How does a protein get a grip on a surface where greasy and polar chemistry sit side by side? Hydrocarbon side chains favor being covered, but amides, acids and backbone groups need new partners for the water they give up. That is the problem posed by our target, a nuclear transport factor 2 family protein from Cyanophyceae, and our binder is a nanobody. Every structure and every gain or loss in binding here is a computed prediction, unconfirmed by measurement.

Here is the target: MEAAINAHDIDAFVNCFANDFVGEQPVHPKRNVTGAEQVRKNWTGIFAQVPDLQAKLVAHTIAGDMGWSEWHWQGKHINSTEFNMRGVVVVGLRENTIAWARLYMEPVQSGSNAIL

And here is the starting nanobody: QVQLVETGGGLVQPGGSLRLSCTASGFSLSNYNMNWVRQAPGKGLEWLSGIMKVFGAIYYADSVKGRFTISRDNAKNTLYLQMNSLQPDDTAVYFCAKGDYYRDSSGRYRISADYWGQGTQVTVSS

The two are predicted to dock like this:
Amino acid sequence: MEAAINAHDIDAFVNCFANDFVGEQPVHPKRNVTGAEQVRKNWTGIFAQVPDLQAKLVAHTIAGDMGWSEWHWQGKHINSTEFNMRGVVVVGLRENTIAWARLYMEPVQSGSNAIL
Amino acid sequence: QVQLVETGGGLVQPGGSLRLSCTASGFSLSNYNMNWVRQAPGKGLEWLSGIMKVFGAIYYADSVKGRFTISRDNAKNTLYLQMNSLQPDDTAVYFCAKGDYYRDSSGRYRISADYWGQGTQVTVSS
């Protein structure tokens, strides 16, 4: 999975997901995804918009049919703005593929905050 | 053409170590579930260890946990099995396999693989 993202290999990446995959973003519920083809469309767009995208799997654990992973995604948008994402992805596994996921990925804020 | 080639087998004394290699061609092994499996004389296939395409997660059968270590080198497209504390019961033909593993209803690991290497013989004998 990490290697597929870093190679920008859309076919290898999508092959990690079940055809009936269900993806949630609980903080952003209008971003929900159904099916491996929607994953393909979304990540084809991400690779086009962030052509130098690199992903680091910071930490993970697997317990039974569930996985917890911490990620850092970095690159530069074609419009020259920073793409810098950190968070957690929880997955449900079925037959060695991802059947469902809950994504808690958010942009890293780079400004100073005068309140703290 | 997809091909898997195992090397590194041989004769070793009890308590010894061996390192098996499996070189893949025709595909990038980092994109698929990769496994080590063995077959002892007159017995069925036994799944030993695997690296998942998801997260690179590593699993071991209870029979080899703590003694065997699976690893890979993506630049060489090669899968490894480091085998320590070998015993006569470890005598088998060892295969690498491209495919999926799963637990059956009895809790045993099983494998459904689409490509297999030719195997390499490991013999543990005094």

Residues are numbered sequentially along each chain, without an antibody numbering scheme. The starting design, which cannot be placed on the target with confidence, serves as the running best until a mutant beats it.

We begin in the binder's CDR2 loop with Val54Tyr, which is predicted to bind more weakly. A small branched side chain becomes a large aromatic one, but neither version has a reliable pose, so no contacts explain the loss. Val54 stays.

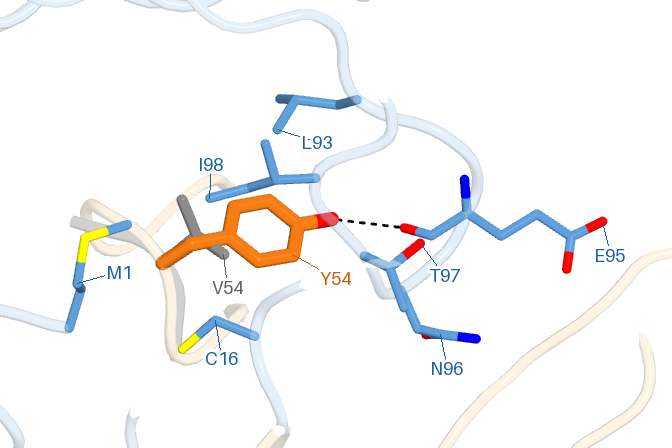
Val54Tyr, with the old side chain in gray, the new one in orange, and target residues, including Met1, Leu93 and Ile98, in blue. The close-ups each come from a single predicted structure, whose polar contacts are dashed; the discussion ignores those that don't recur across predictions.

Next comes Asn33His, in CDR1, and it underperforms in silico. An amide gives way to an imidazole ring, again without a trustworthy picture of the complex to tell us why it matters. We keep Asn33.

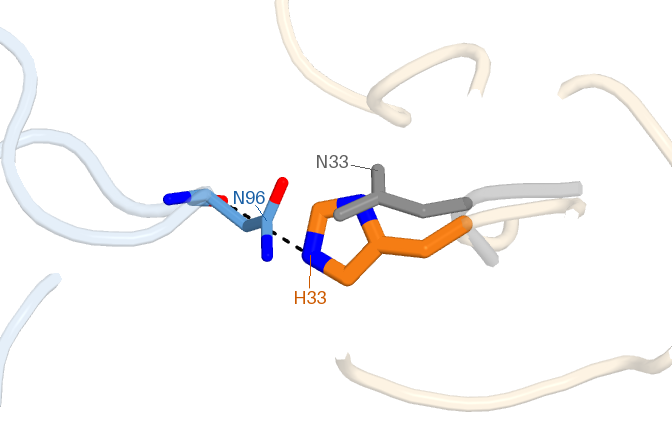
Asn33His, shown with target Asn96.

Asn31Gly, in the same loop, is a better predicted binder. The nanobody now takes up a definite position, with Gly31 just grazing the target's helical residues Ala12 and Asn15. Glycine has no side chain and allows unusual backbone angles, so it may let CDR1 settle against the helix. This mutant becomes the running best.

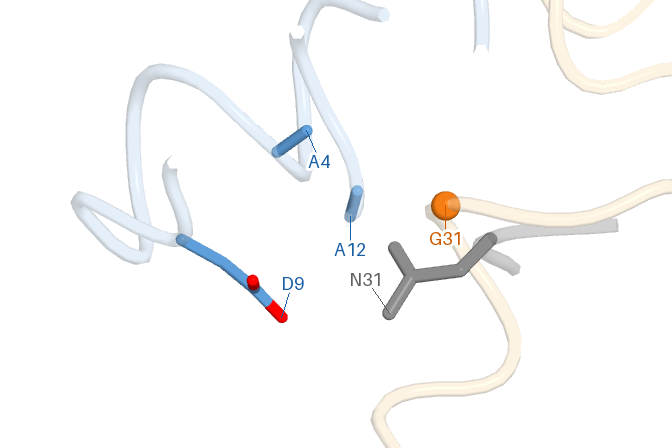
Asn31Gly, shown with target Ala4, Asp9 and Ala12.

Back in CDR2, Lys53Ser is predicted to bind far more weakly. Consider what the lysine does. Its backbone hydrogen-bonds to that of target Met1, and it also bonds to the target's Asn15 backbone and Thr97 while lying against Asn15 and Cys16. With serine, the pose becomes uncertain. Serine presumably lacks the reach to bridge these groups, and Lys53 stays.

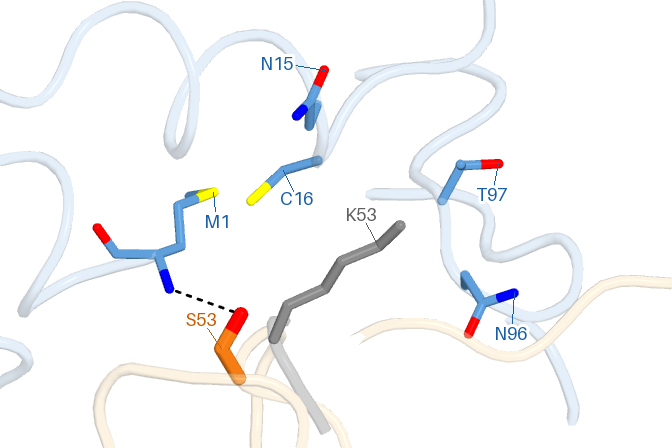
Lys53Ser, among target Met1, Asn15, Cys16, Asn96 and Thr97.

The CDR2 swap Tyr59Asn leaves predicted binding essentially unchanged. The tyrosine only brushes target Ile62, and the asparagine makes no lasting contact, while binder Met52 picks up contact with Ile62. Position 59 looks peripheral, and the swap is not carried forward.

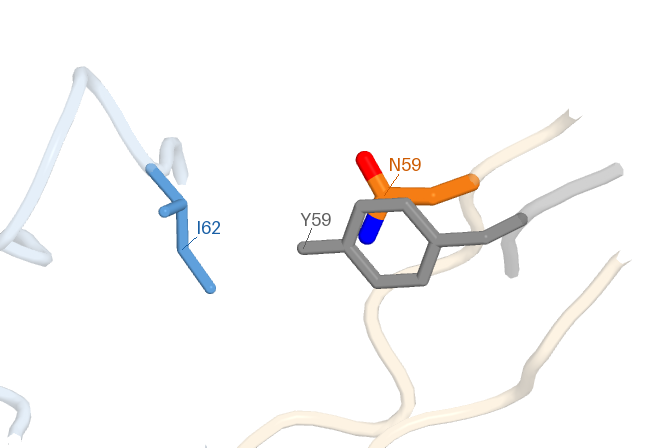
Tyr59Asn, shown with target Ile62.

Val54Met is a far poorer predicted binder. In the running best, the valine nestles against Leu93 and Ile98 on the target's strands, whereas the mutant has no dependable placement. Methionine is hydrophobic too, so greasiness alone seems insufficient, and its longer chain may simply not fit. We keep the valine.

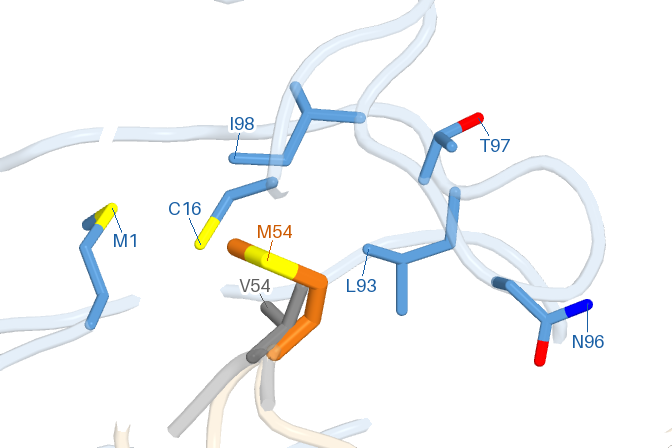
Val54Met, with target residues including Cys16, Leu93 and Ile98.

Now take two swaps together, Val54Gln and, in CDR3, Tyr101His. This mutant underperforms badly in silico and is set aside. It cannot be positioned reliably, where previously Val54 met target Leu93 and Ile98 and Tyr101 skimmed target Asn96. We cannot divide the blame, although a preference for something compact at position 54 would fit the tyrosine, methionine and glutamine results alike.

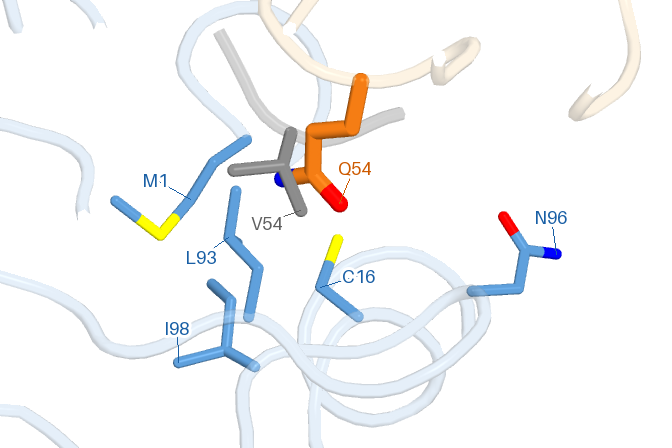
Val54Gln, with target residues including Leu93, Asn96 and Ile98.

Ser30Ile, in CDR1, is predicted to bind more tightly. The serine makes only glancing contact with target Met1, Ala3 and Ala4, while the isoleucine rests properly against Ala3. An alanine on a helix offers a methyl group to cover, and a hydrocarbon probably does that better than a small hydroxyl side chain. Ile30 joins Gly31 in the running best.

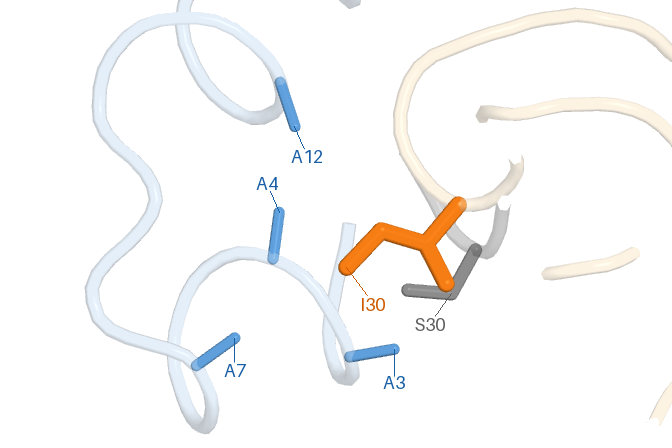
Ser30Ile, shown with target Ala3, Ala4, Ala7 and Ala12.

With Tyr101Pro, in CDR3, predicted binding is about the same. In the running best, the tyrosine now leans on target Asn96 and hydrogen-bonds to it through its own backbone, while proline hardly reaches that residue. Those contacts apparently add little on balance. Tyr101 stays.

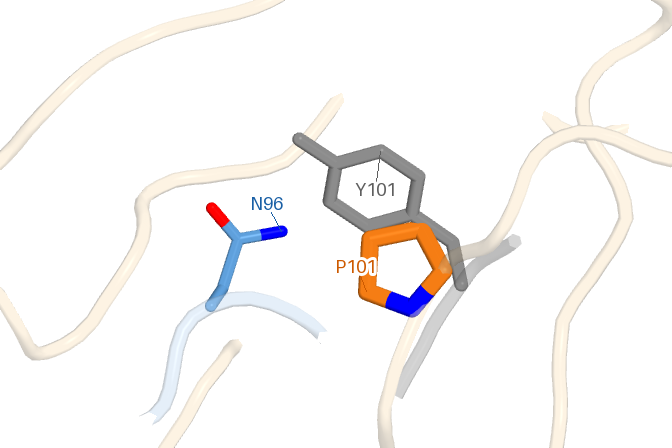
Tyr101Pro, shown with target Asn96.

Ala57Asp, in CDR2, outperforms the running best in silico. The alanine has a faint contact with target Ile62, whereas the aspartate sits against target His60, on a strand, and forms a hydrogen bond with it. A carboxylate is a natural acceptor for a histidine ring NH, which may explain the gain. Binder Phe55 does lose contact with target Gly67, and binder Tyr101 loses its backbone bond to target Asn96, but Asp57 is carried forward.

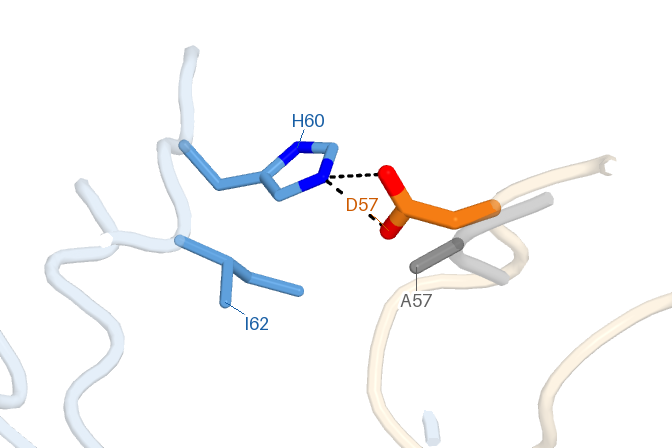
Ala57Asp, shown with target His60 and Ile62.

Pair Gly31Leu in CDR1 with Phe55Val in CDR2, and we get a much poorer predicted binder. Before the swaps, the Gly31 backbone bonds to target Asn15, and Phe55 spreads across the target's strands at Leu57, His60, Ile62, Ser69, Trp71 and Val91. Afterward, no convincing pose emerges. Leucine may crowd the helix, valine may be too small to replace the ring, or both. Neither swap is kept.

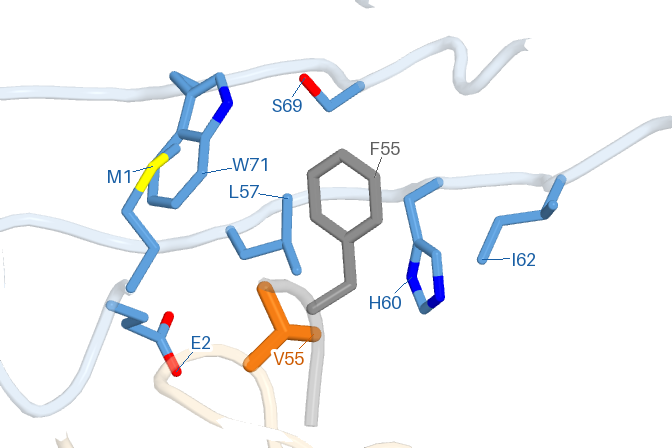
Phe55Val, with the mutant laid onto the earlier design's pose, among target residues including Leu57, His60, Ile62 and Trp71.

Ile30Tyr with Gly31Asn, both in CDR1, is predicted to bind much more weakly. Ile30 by now covers target Ala3, Ala4 and Ala12, and tyrosine retains only Ala3. Asn31 preserves the backbone bond to target Asn15 and contacts Ala12, while binder Lys53 stops packing against target Thr97. The bulkier pair may sit less comfortably here, though these modest contact changes do not fully explain so large a drop. The running best stands.

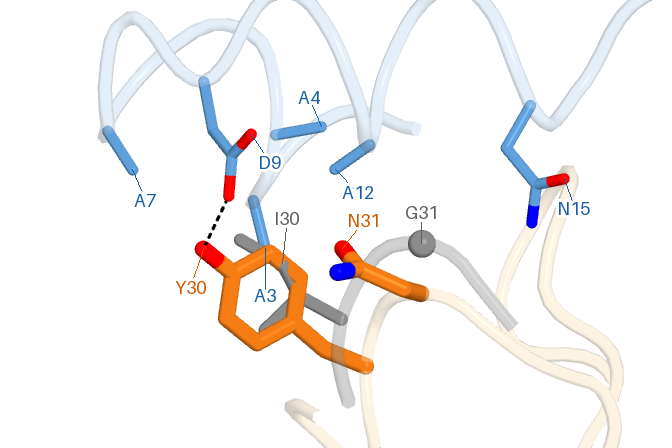
Ile30Tyr and Gly31Asn, with target residues including Ala3, Ala4, Ala12 and Asn15.

In CDR3, the combination of Asp100Tyr and Tyr101Ala is a better predicted binder. Asp100 holds a negative charge close to the target's Glu95, also negative. Tyr100 instead lies against the target loop at Glu95 and Asn96. Position 101 has no persistent contact before or after. Trading repulsion for packing is a plausible explanation, but neither swap is tested alone, and both enter the running best.

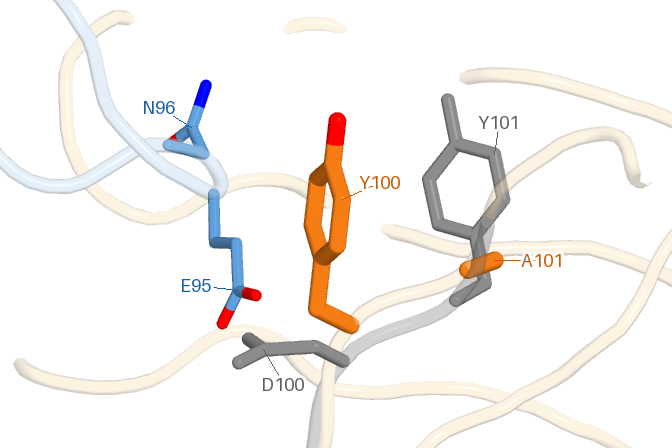
Asp100Tyr and Tyr101Ala, shown with target Glu95 and Asn96.

Met52Arg together with Asp57Leu, in CDR2, underperforms by a wide margin in silico. Arginine contacts target Asn96, as methionine does. Leucine lies against target His60 and Ile62 but cannot supply the aspartate's hydrogen bond, and binder Phe55 loses contact with target Trp71. The missing bond, the disturbed ring and the added positive charge could each contribute. We keep Met52 and Asp57.

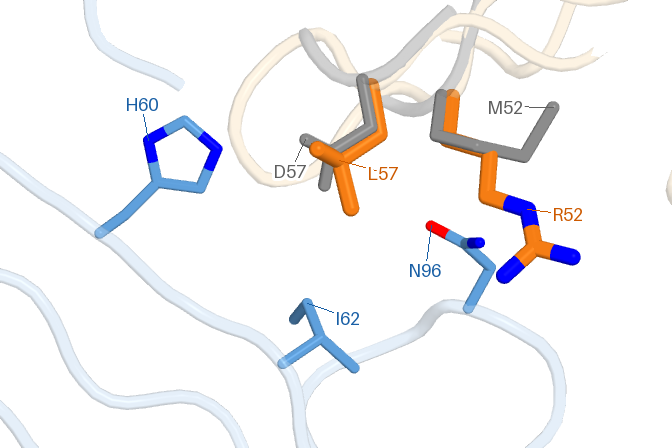
Asp57Leu and Met52Arg, shown with target His60, Ile62 and Asn96.

Lys53Leu, in CDR2, is predicted to bind more weakly. Leucine keeps the backbone pairing with target Met1 and rests on target Asn15 and Cys16, but the hydrogen bonds to Asn15, Asn96 and Thr97 disappear. Elsewhere, binder Tyr32 gains a bond to target Asn15, binder Val54 reaches target Thr97, and binder Ile30 loses target Ala4. Taken with the serine result, this suggests that lysine's hydrocarbon stem and its amino tip both matter. Lys53 stays.

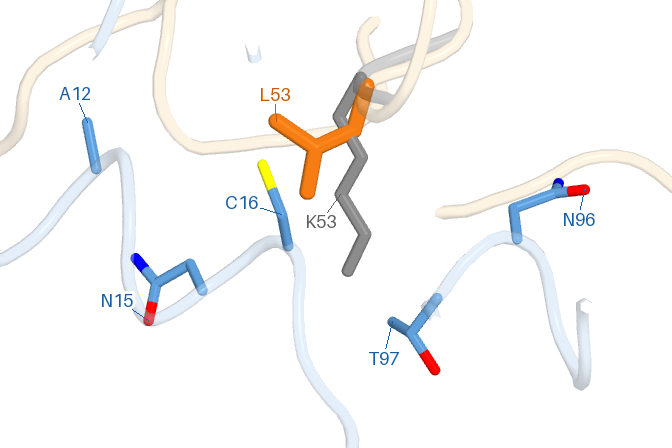
Lys53Leu, among target Ala12, Asn15, Cys16, Asn96 and Thr97.

So the best design overall carries Ser30Ile, Asn31Gly, Ala57Asp, Asp100Tyr and Tyr101Ala. It is predicted to bind far more tightly than the start, and its interface is modelled with confidence.

Here is its sequence: QVQLVETGGGLVQPGGSLRLSCTASGFSLIGYNMNWVRQAPGKGLEWLSGIMKVFGDIYYADSVKGRFTISRDNAKNTLYLQMNSLQPDDTAVYFCAKGYAYRDSSGRYRISADYWGQGTQVTVSS

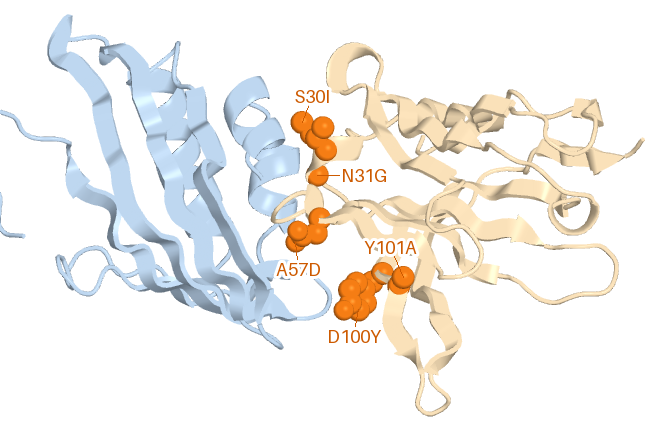
The whole final complex, with the target in pale blue, the binder in pale orange, and side chains that differ from the start as orange spheres.

What, then, does this target want from a binder? The predictions favor an interface centered on CDR2. Binder position 53 suits lysine, long and able to donate hydrogen bonds, and position 54 suits a compact valine against target Leu93 and Ile98. Both also bond through their backbones to target Met1 and Asn96. At 55, a phenylalanine ring covers the target's strands, although its importance is never tested in isolation. At 57, the favored residue is aspartate, a hydrogen-bond partner for target His60.

Around that core, the predictions favor an aliphatic isoleucine at binder position 30, over the target's helical alanines, and glycine at 31. Binder Ser28 bonds to target Asp9, and binder Tyr32 and Met52 rest on target Asn15 and Asn96, respectively. An uncharged aromatic appears to suit position 100, while 59 and 101 look tolerant of change. What the predictions discourage is shortening Lys53 or removing its amino group, enlarging Val54 and, probably, adding bulk at 31 or placing an acid beside target Glu95.